# Substitutions in a minibinder against a Kribbella protein

The target was a beta-ketoacyl synthase N-terminal domain-containing protein from an unclassified Kribbella, possibly a single domain of it.

Target sequence: MSGLLEVHELVVLAEGYWPDVDDAGEPPALPGFVLSAFSPLAAVVAERCLGRLSERTARTGIVLVSDGDRVSAEHVRQTVAEGKRLGPLFFFQSVPNSVAGWIAARWDLRGPVVCVTDGGIDEAALLIGDGDADQVLIVQVGADQASAVIVTGGDPT

Starting minibinder: SDDREKVFDLLQELAEEAVKEKPNLEKIKKLYDELKDEVSKFRGEEPFARRAAPAIQSILQDFIGIRVVVRFWQ

The predicted pose of the binder on its target:
């Protein structure tokens, strides 16, 4: 168990990973998210994590942890360098953080959504401690790996 | 023009500034504040408002590294 989990008295309820034991190649495709693997990675680990969870609540927040998406960022740089506009479809379907909304809609998570570059456990603890969420799904996305954990407060009564 | 078109124009300006080698952080802050004002004209449960916040966050996160907290309700 992570030292930050102990400091904040958070309990891990479920987790999901990519790649896992039987995984190979690319994560499963996510319809509408075709620019990069970022959103497919986030989605598959969220599904694995939430699919293992025995008791879900609508008062679940999401903390999405990443350094951004290099493929998406390069697309922005190239488009701007060419004097072109990115357009509504890019801003609303292809930016990396839009996958947090997809996860929330798919799993009926109605808590706050927060996107950070680091400090996912710290942010989850704040959401729970402030009473804004009962559980928090923490999704971390890297270049070719991702993980999700769902945490709650450690007060057993 | 259309309130939605204004948001996309501001998002484009934000992206253009953010990708510069040395972005002007005062201009970034001004564009961010203008975007928040324009998006607030839509109700929070409307699909447009729910999609605009992640777009702002992704540009700031990808290029500036600004930590952005957004409350998102279904």

All structures and effects on binding described here were predicted by computer, not measured.

## The binder's helices and the target's Phe91 and Asn97

Trial 1 combined the binder substitutions p.Leu11Met and p.Gln61Asn, and ranked far lower than its parent, the starting design. Binder Leu11 had rested on target Phe91, while binder Gln61 had hydrogen-bonded to the target's Asn97 and Ser66 backbone. The shorter asparagine might not have reached those partners, but the variant could not be placed reliably on the target, so its contacts were unknown.

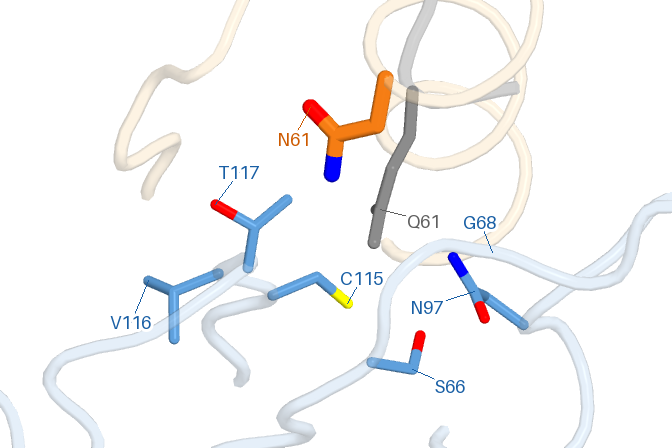
The site of p.Gln61Asn, with the old side chain in gray, the new one in orange, and target residues including Ser66, Asn97 and Thr117 in blue. In every panel, a dashed line is a polar contact in that particular model; the discussion ignores those that don't recur across predictions.

With p.Leu11Tyr and p.Phe63Ile in trial 2, predicted binding was much weaker. Binder Tyr11 kept target Phe91, reached the target's Leu86 and Val95, and hydrogen-bonded to its Ser94. Binder Phe63 had covered target Ala73, Val76 and Arg77, whereas isoleucine packed only against Val76, with a backbone hydrogen bond to Arg77. Binder Gln61 also lost its bond to target Asn97, so the gains at one site came with losses at others.

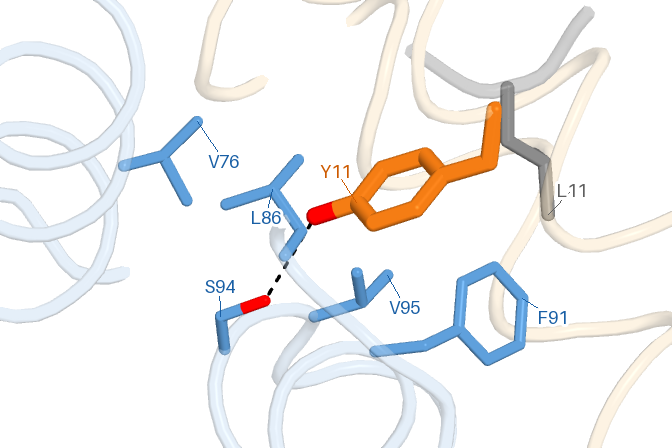
Binder p.Leu11Tyr beside target Leu86, Phe91, Ser94 and Val95.

Trial 3, p.Ile59Thr with p.Asp62Asn, ranked far below the parent. Binder Ile59 had packed against target Phe91, but threonine only grazed target Val95. Binder Asp62 had touched target Ala73 and hydrogen-bonded to the target's Asp69 backbone, while asparagine merely brushed target Gly68. Losing either the hydrophobic cover or the carboxylate, a good partner for backbone NH groups, could have caused the drop.

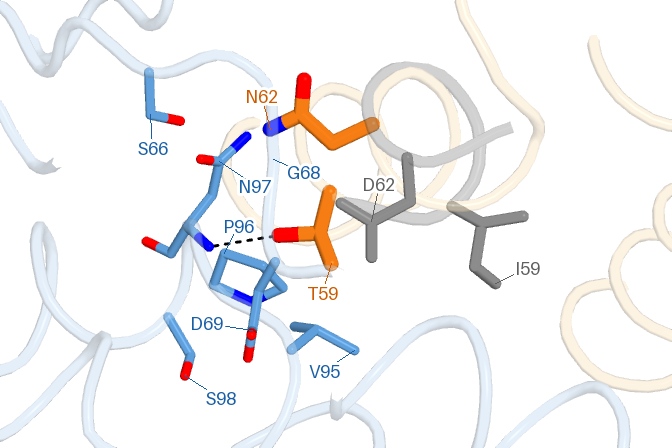
Binder p.Asp62Asn and p.Ile59Thr with target Gly68, Asp69, Val95 and Asn97.

Trial 4 introduced p.Glu16Tyr, p.Ser58Phe and p.Phe72Tyr, and predicted binding was far weaker. Binder position 16 stayed on target Val80, and position 72 still had no steady partner. Binder Ser58 had hydrogen-bonded to both the backbone and side chain of target Asn97. Phenylalanine touched a broader target patch, including Ala73, Val76 and Phe90, but made neither bond, suggesting that a small polar residue suited this spot better.

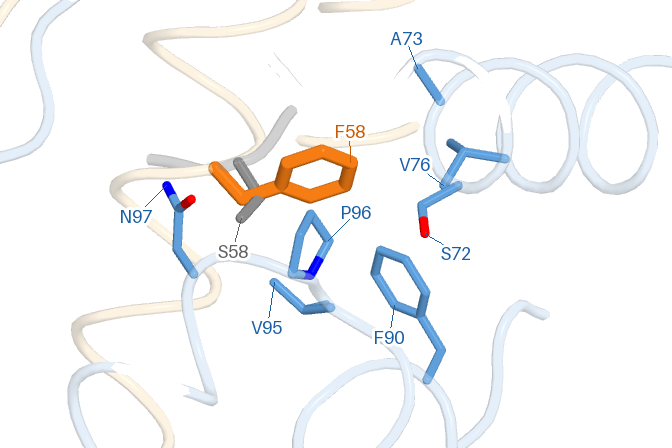
Binder p.Ser58Phe among target Ala73, Val76, Phe90, Val95 and Asn97.

In trial 5, p.Phe8Tyr, p.Arg51Trp and p.Ser58Leu together ranked much lower. Binder Phe8 had lain against target Pro88, Phe91 and Phe92, and binder Arg51 against that same Phe92. No trustworthy model of the new complex emerged. Leucine, like phenylalanine before it, lacked the hydroxyl of binder Ser58, although any of the substitutions could have contributed.

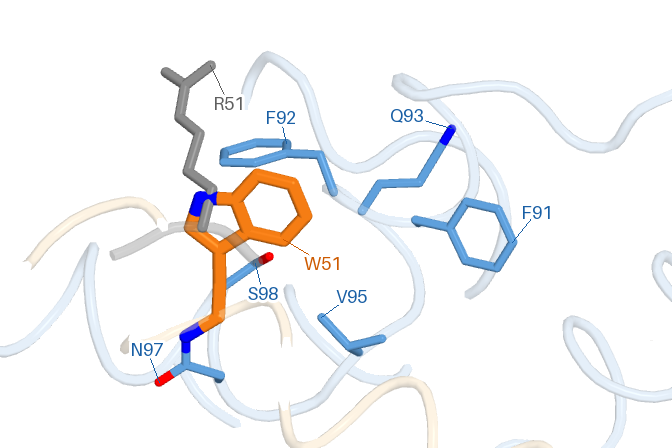
The site of p.Arg51Trp with target Phe91, Phe92, Gln93 and Ser98.

Pairing p.Phe8Ala with p.Arg51Trp in trial 6 made predicted binding much weaker. Binder Ala8 retained target Pro88 but lost the target's Phe91 and Phe92. Binder Trp51 kept target Phe92 and added target Phe33, Gly101 and Trp102, while binder Arg50 came near the likewise positive target Arg110. Lost aromatic packing and charge repulsion were both plausible costs.

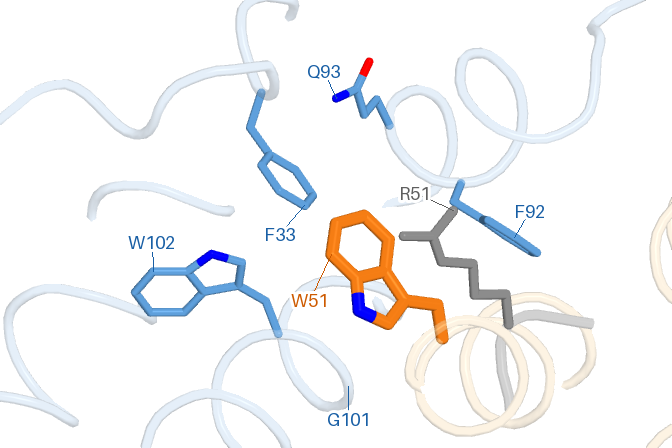
Binder p.Arg51Trp with target Phe33, Phe92, Gly101 and Trp102.

Trial 7 carried p.Leu11Phe, p.Arg51Trp and p.Phe63Leu, and ranked far lower. Binder Phe11 added target Leu86, binder Trp51 added target Gly101 and Trp102, and binder Leu63 kept the old phenylalanine's partners. These local contacts did not explain the result. Elsewhere, however, binder Arg50 again approached target Arg110, and binder Gln61 lost its bond to target Asn97, hinting that the bulkier side chains had disturbed the fit.

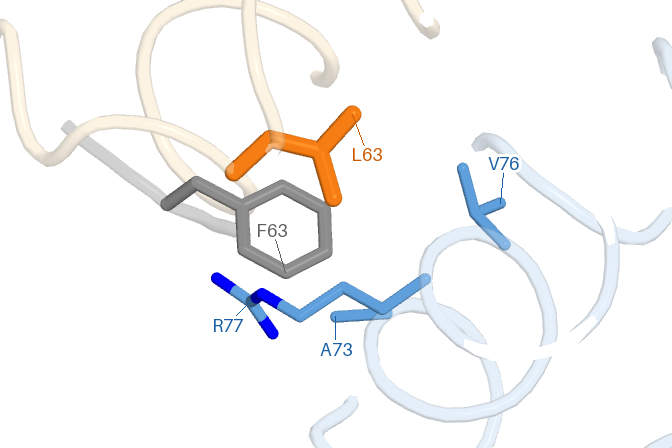
Binder p.Phe63Leu facing target Ala73, Val76 and Arg77.

## From the target's Arg85 loop to its Cys115 strand

Trial 8 brought in p.Arg51Asn, p.Pro54Leu and p.Phe72Tyr, and predicted binding was stronger. Binder Asn51 still lay on target Phe92, and binder Tyr72 only skimmed target Arg110. Binder Pro54 had touched target Asn97 and Ser98; leucine kept Asn97 and reached Val113 on a target strand. Binder Gln57 gained hydrogen bonds to the target's Asn97 and Val113 backbone, and binder Gln61 to its Cys115 backbone.

Proline cannot donate a helical hydrogen bond, so replacing it may have helped the binder's third helix settle against the strand, though its effect was not isolated. All three substitutions passed into the new parent.

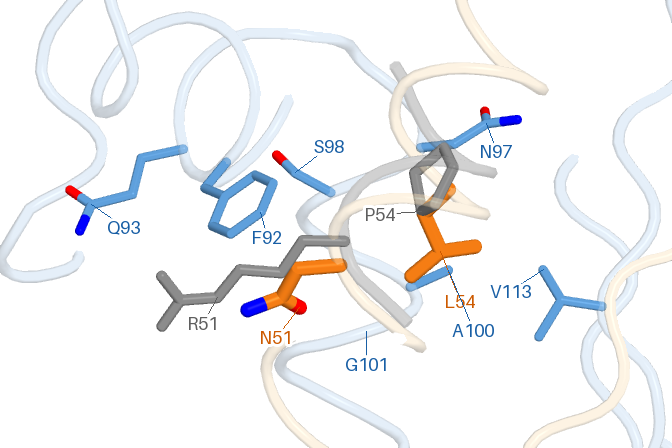
Binder p.Pro54Leu and p.Arg51Asn with target Phe92, Asn97, Ser98 and Val113.

Against this parent, p.Asp9Gln and p.Gln57Arg ranked lower in trial 9. Binder Asp9 had formed a salt bridge with target Arg85, which neutral glutamine hardly touched, although binder Glu5 took over the pairing. Binder Arg57 bonded to the target's Cys115 backbone in place of its Asn97 and Val113. Glutamine's amide, able both to donate and to accept hydrogen bonds, may have been the better bridge.

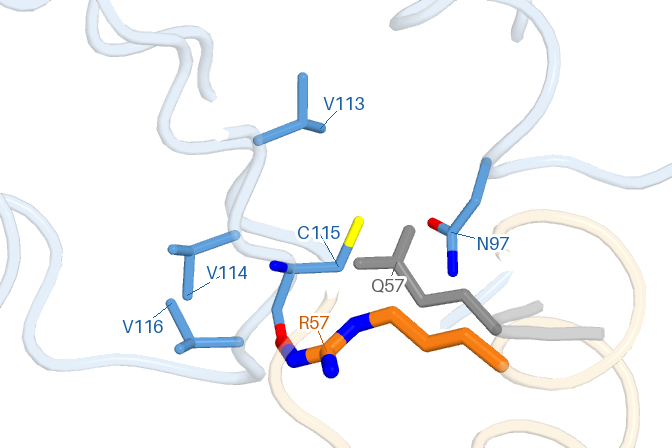
Binder p.Gln57Arg beside target Asn97, Val113 and Cys115.

Trial 10 tested p.Phe8Leu, p.Asp9Tyr and p.Gln57Val, giving weaker predicted binding. Binder Leu8 held target Pro88 and Phe92 but lost Phe91, and binder Tyr9 could not form the salt bridge to target Arg85. Binder Val57, with no polar side-chain group, gave up the bonds to target Asn97 and Val113. Each substitution removed an interaction, so none could be singled out.

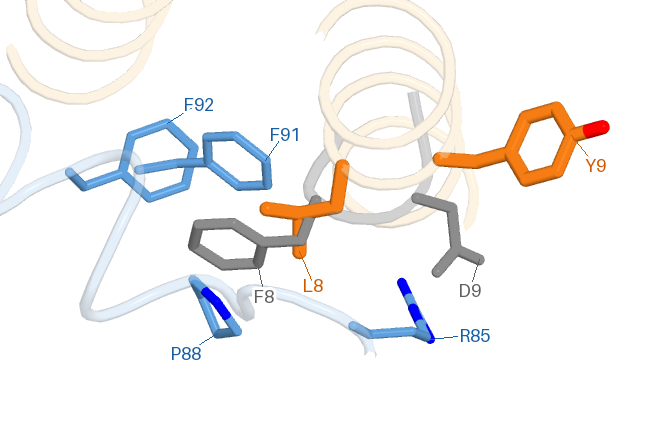
Binder p.Phe8Leu and p.Asp9Tyr with target Arg85, Pro88, Phe91 and Phe92.

The design with p.Arg50Lys and p.Ala52Glu, trial 11, ranked lower. Binder position 50 lost only a glancing contact with target Gly101. Binder Ala52 had sat against target Phe92, and glutamate touched both that ring and target Phe91, probably a poor environment for a charge. Binder Phe8 also lost target Phe92, and binder Leu54 and Gln57 lost their links to target Val113.

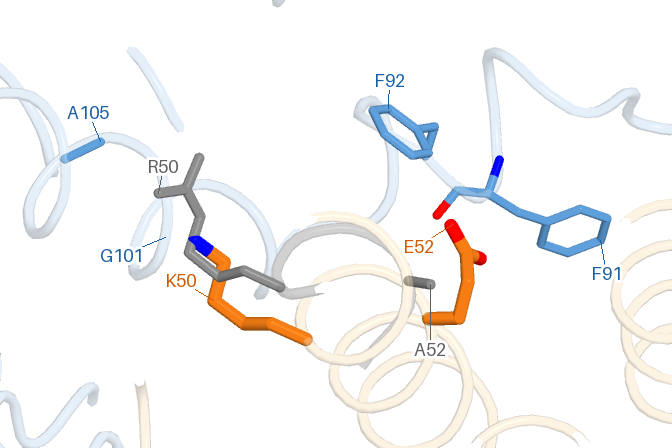
Binder p.Arg50Lys and p.Ala52Glu with target Phe91, Phe92, Gly101 and Ala105.

In trial 12, p.Leu11Val and p.Arg71Leu left predicted binding far weaker. Binder Val11 still touched target Phe91, but binder Ile59 no longer did. In the binder's tail, Leu71 kept target Pro112 but lost the arginine's salt bridge to target Asp132. Either looser packing around the target's Phe91 or the missing charge pair might have mattered.

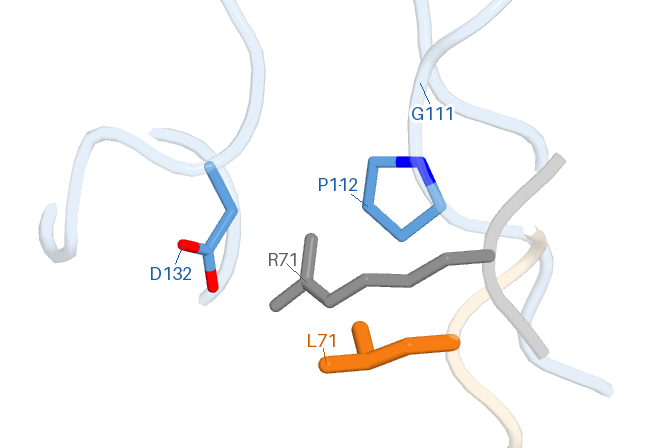
Binder p.Arg71Leu near target Gly111, Pro112 and Asp132.

Trial 13 combined p.Leu25Met and p.Gln61Phe, and ranked higher. Position 25, in the binder's second helix, had no lasting target contact before or after. Binder Phe61 gave up glutamine's bond to the target's Cys115 backbone but lay along target Cys115, Val116 and Thr117, and binder Asp62 picked up target Pro96. Broader packing on the strand seemed the likelier cause, though an effect within the binder remained possible. Both substitutions were carried forward.

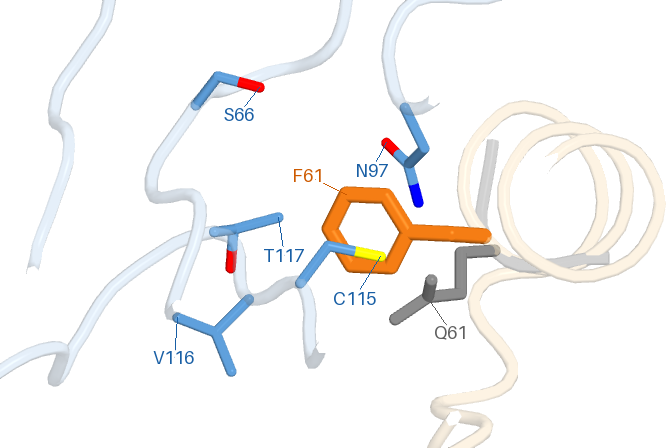
Binder p.Gln61Phe alongside target Cys115, Val116 and Thr117.

## The binder's tail and the edges of the site

With p.Leu11Phe, p.Phe48Arg and p.Gln74Asn, trial 14 ranked far below the new parent. Binder Phe11 spread from target Phe91 onto Leu86 and Phe90, and the binder's terminal residue lost a faint contact with target Arg110. Binder Phe48 had packed against target Phe92, but arginine found no stable partner. That lost ring contact was a plausible cost, although every design altered at binder position 11 had also fallen sharply.

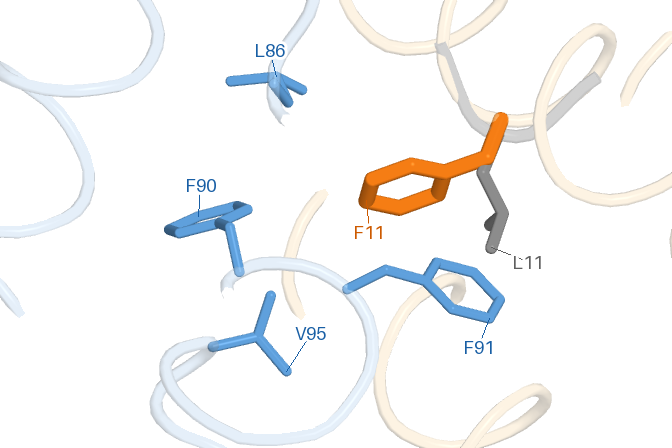
Binder p.Leu11Phe among target Leu86, Phe90, Phe91 and Val95.

Trial 15 made the substitutions p.Glu16Arg and p.Gln74Arg, and predicted binding was much weaker. Binder Arg16 touched target Val80 as glutamate had, binder Arg74 lost the light touch on target Arg110, and binder Gln12 lost a hydrogen bond to the target's Lys84 backbone. Such modest changes did not account for so large a drop. Added positive charge near the target's basic residues was one possibility.

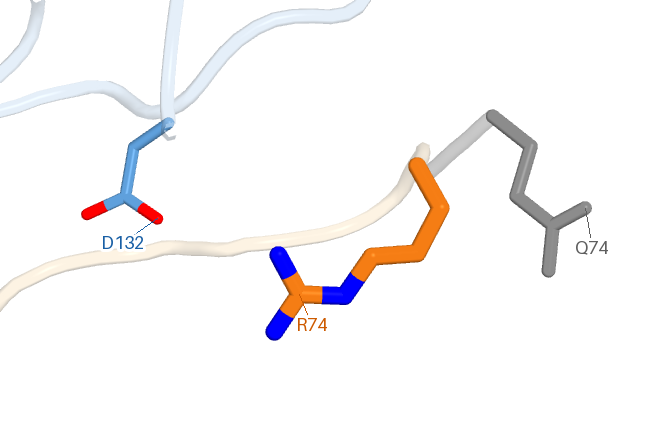
Binder p.Gln74Arg and target Asp132, with the old binder overlaid on the new pose.

In trial 16, p.Asp62Glu and p.Arg67Thr gave stronger predicted binding. In the parent, binder Asp62 had rested on target Pro96; glutamate instead packed against target Gly68 and Ala73 and hydrogen-bonded to the Asp69 backbone. Its extra methylene may have let the carboxylate regain a bond seen in the starting design. Binder Thr67 traded arginine's contact with target Val114 and salt bridge to target Glu123 for a bond to the target's Cys115 backbone. Either could have helped, and both entered the parent.

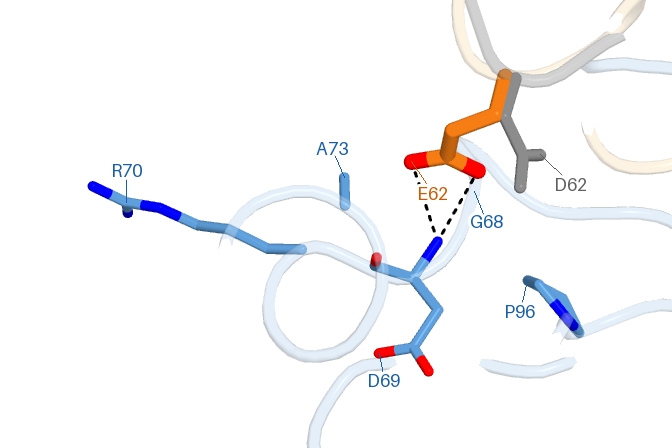
Binder p.Asp62Glu with target Gly68, Asp69, Ala73 and Pro96.

Trial 17, p.Val68Ile with p.Val69Arg, ranked about level with the parent, which was retained. Binder position 68 only brushed target Val113 and Val114 in either form. Binder Arg69 kept target Val114, added target Pro112 and Leu127, and formed salt bridges with target Asp130 and Asp132. The cost of stripping water from the charges and ordering a flexible side chain may have cancelled those gains.

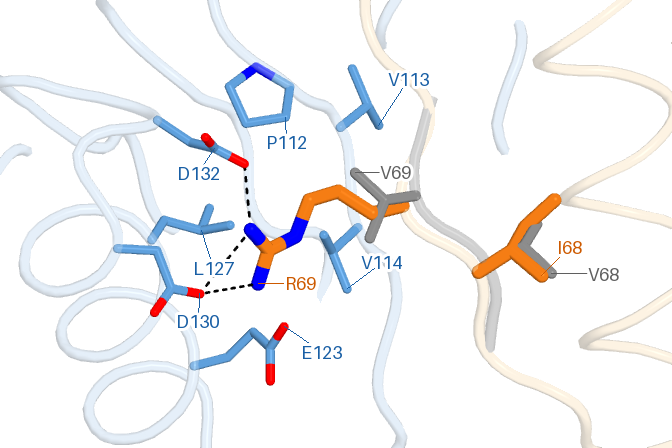
Binder p.Val69Arg and p.Val68Ile with target Pro112, Val114, Leu127, Asp130 and Asp132.

After p.Phe61Glu and p.Gln74Asp in trial 18, predicted binding was weaker. Binder position 74 had no steady contact in either design. Binder Glu61 hydrogen-bonded to target Asn97 and kept Cys115, but no longer covered Val116 or Thr117, and binder Thr67 lost its bond to the target backbone. This supported the idea that broad packing served position 61 better than a polar group.

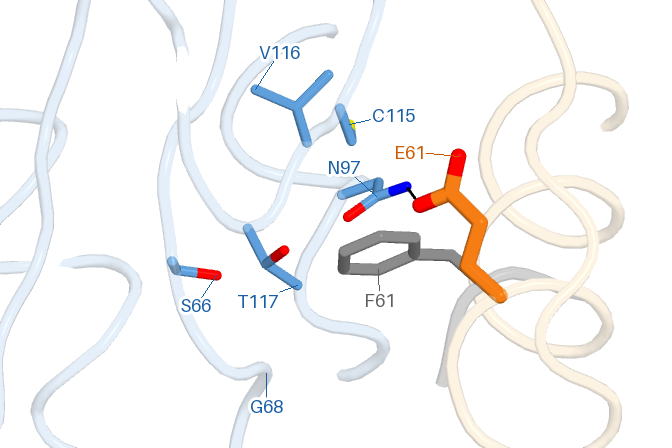
Binder p.Phe61Glu beside target Asn97, Cys115, Val116 and Thr117.

Trial 19 introduced p.Phe42Leu, p.Arg50Phe and p.Arg71Tyr, and predicted binding was essentially unchanged, so the parent stayed. Binder position 42 remained without a regular target partner. Binder Phe50 packed against target Ala104 and Val113, where arginine had only grazed target Gly101 and Ala105. Binder Tyr71 lay on target Pro112 without the salt bridge to target Asp132. That bridge was therefore either dispensable or offset by new packing, a reason not to blame its loss alone for trial 12.

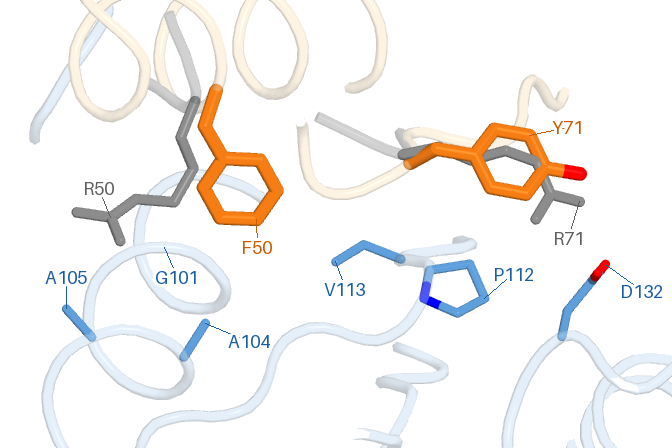
Binder p.Arg50Phe and p.Arg71Tyr with target Ala104, Pro112, Val113 and Asp132.

## The whole interface

The best design came from trial 16 and ranked far higher than the start, with a confidently predicted interface. It carried p.Leu25Met, p.Arg51Asn, p.Pro54Leu, p.Gln61Phe, p.Asp62Glu, p.Arg67Thr and p.Phe72Tyr.

Final sequence: SDDREKVFDLLQELAEEAVKEKPNMEKIKKLYDELKDEVSKFRGEEPFARNAALAIQSILFEFIGITVVVRYWQ

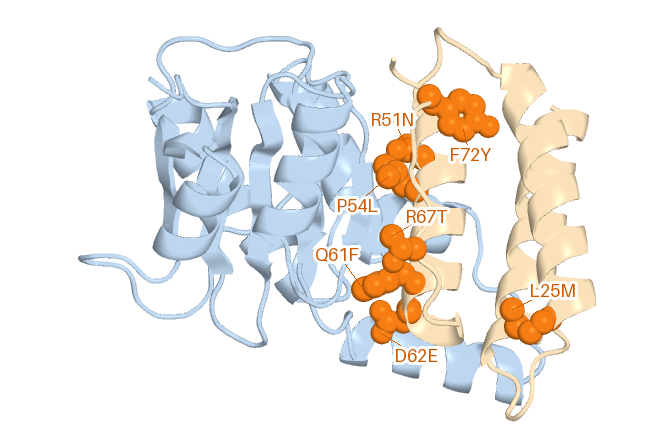
The final complex, with the target in pale blue, the binder in pale orange, and side chains that differ from the start as orange spheres.

The predictions favored hydrophobic cover for target Phe91 and Phe92, supplied by binder Phe8, Leu11, Phe48, Ala52, Ala55 and Ile59. Beside that patch, binder Val19 and Phe63 covered the target helix around Arg77, while binder Asp9 and Gln12 held the target's Arg85 loop with a salt bridge and hydrogen bonds.

Around target Asn97 and the Val113 to Cys115 strand, they favored a mixed binder surface: leucine at 54, glutamine's amide at 57, a small hydroxyl side chain at 58, an aromatic ring at 61 and threonine at 67. A long acidic side chain at binder position 62 reached target Asp69. The polar members of this set all hydrogen-bonded to the target's backbone.

The predictions argued against replacing binder Leu11, shrinking Phe8 or Phe63, adding bulk at 58 or tryptophan at 51, and putting charges at 48, 52 or 61. Extra salt bridges from the tail brought no clear benefit. Because every trial changed several residues, these preferences remained inferences, but overall the predictions favored closer engagement of the target's strand while its aromatic patch stayed covered.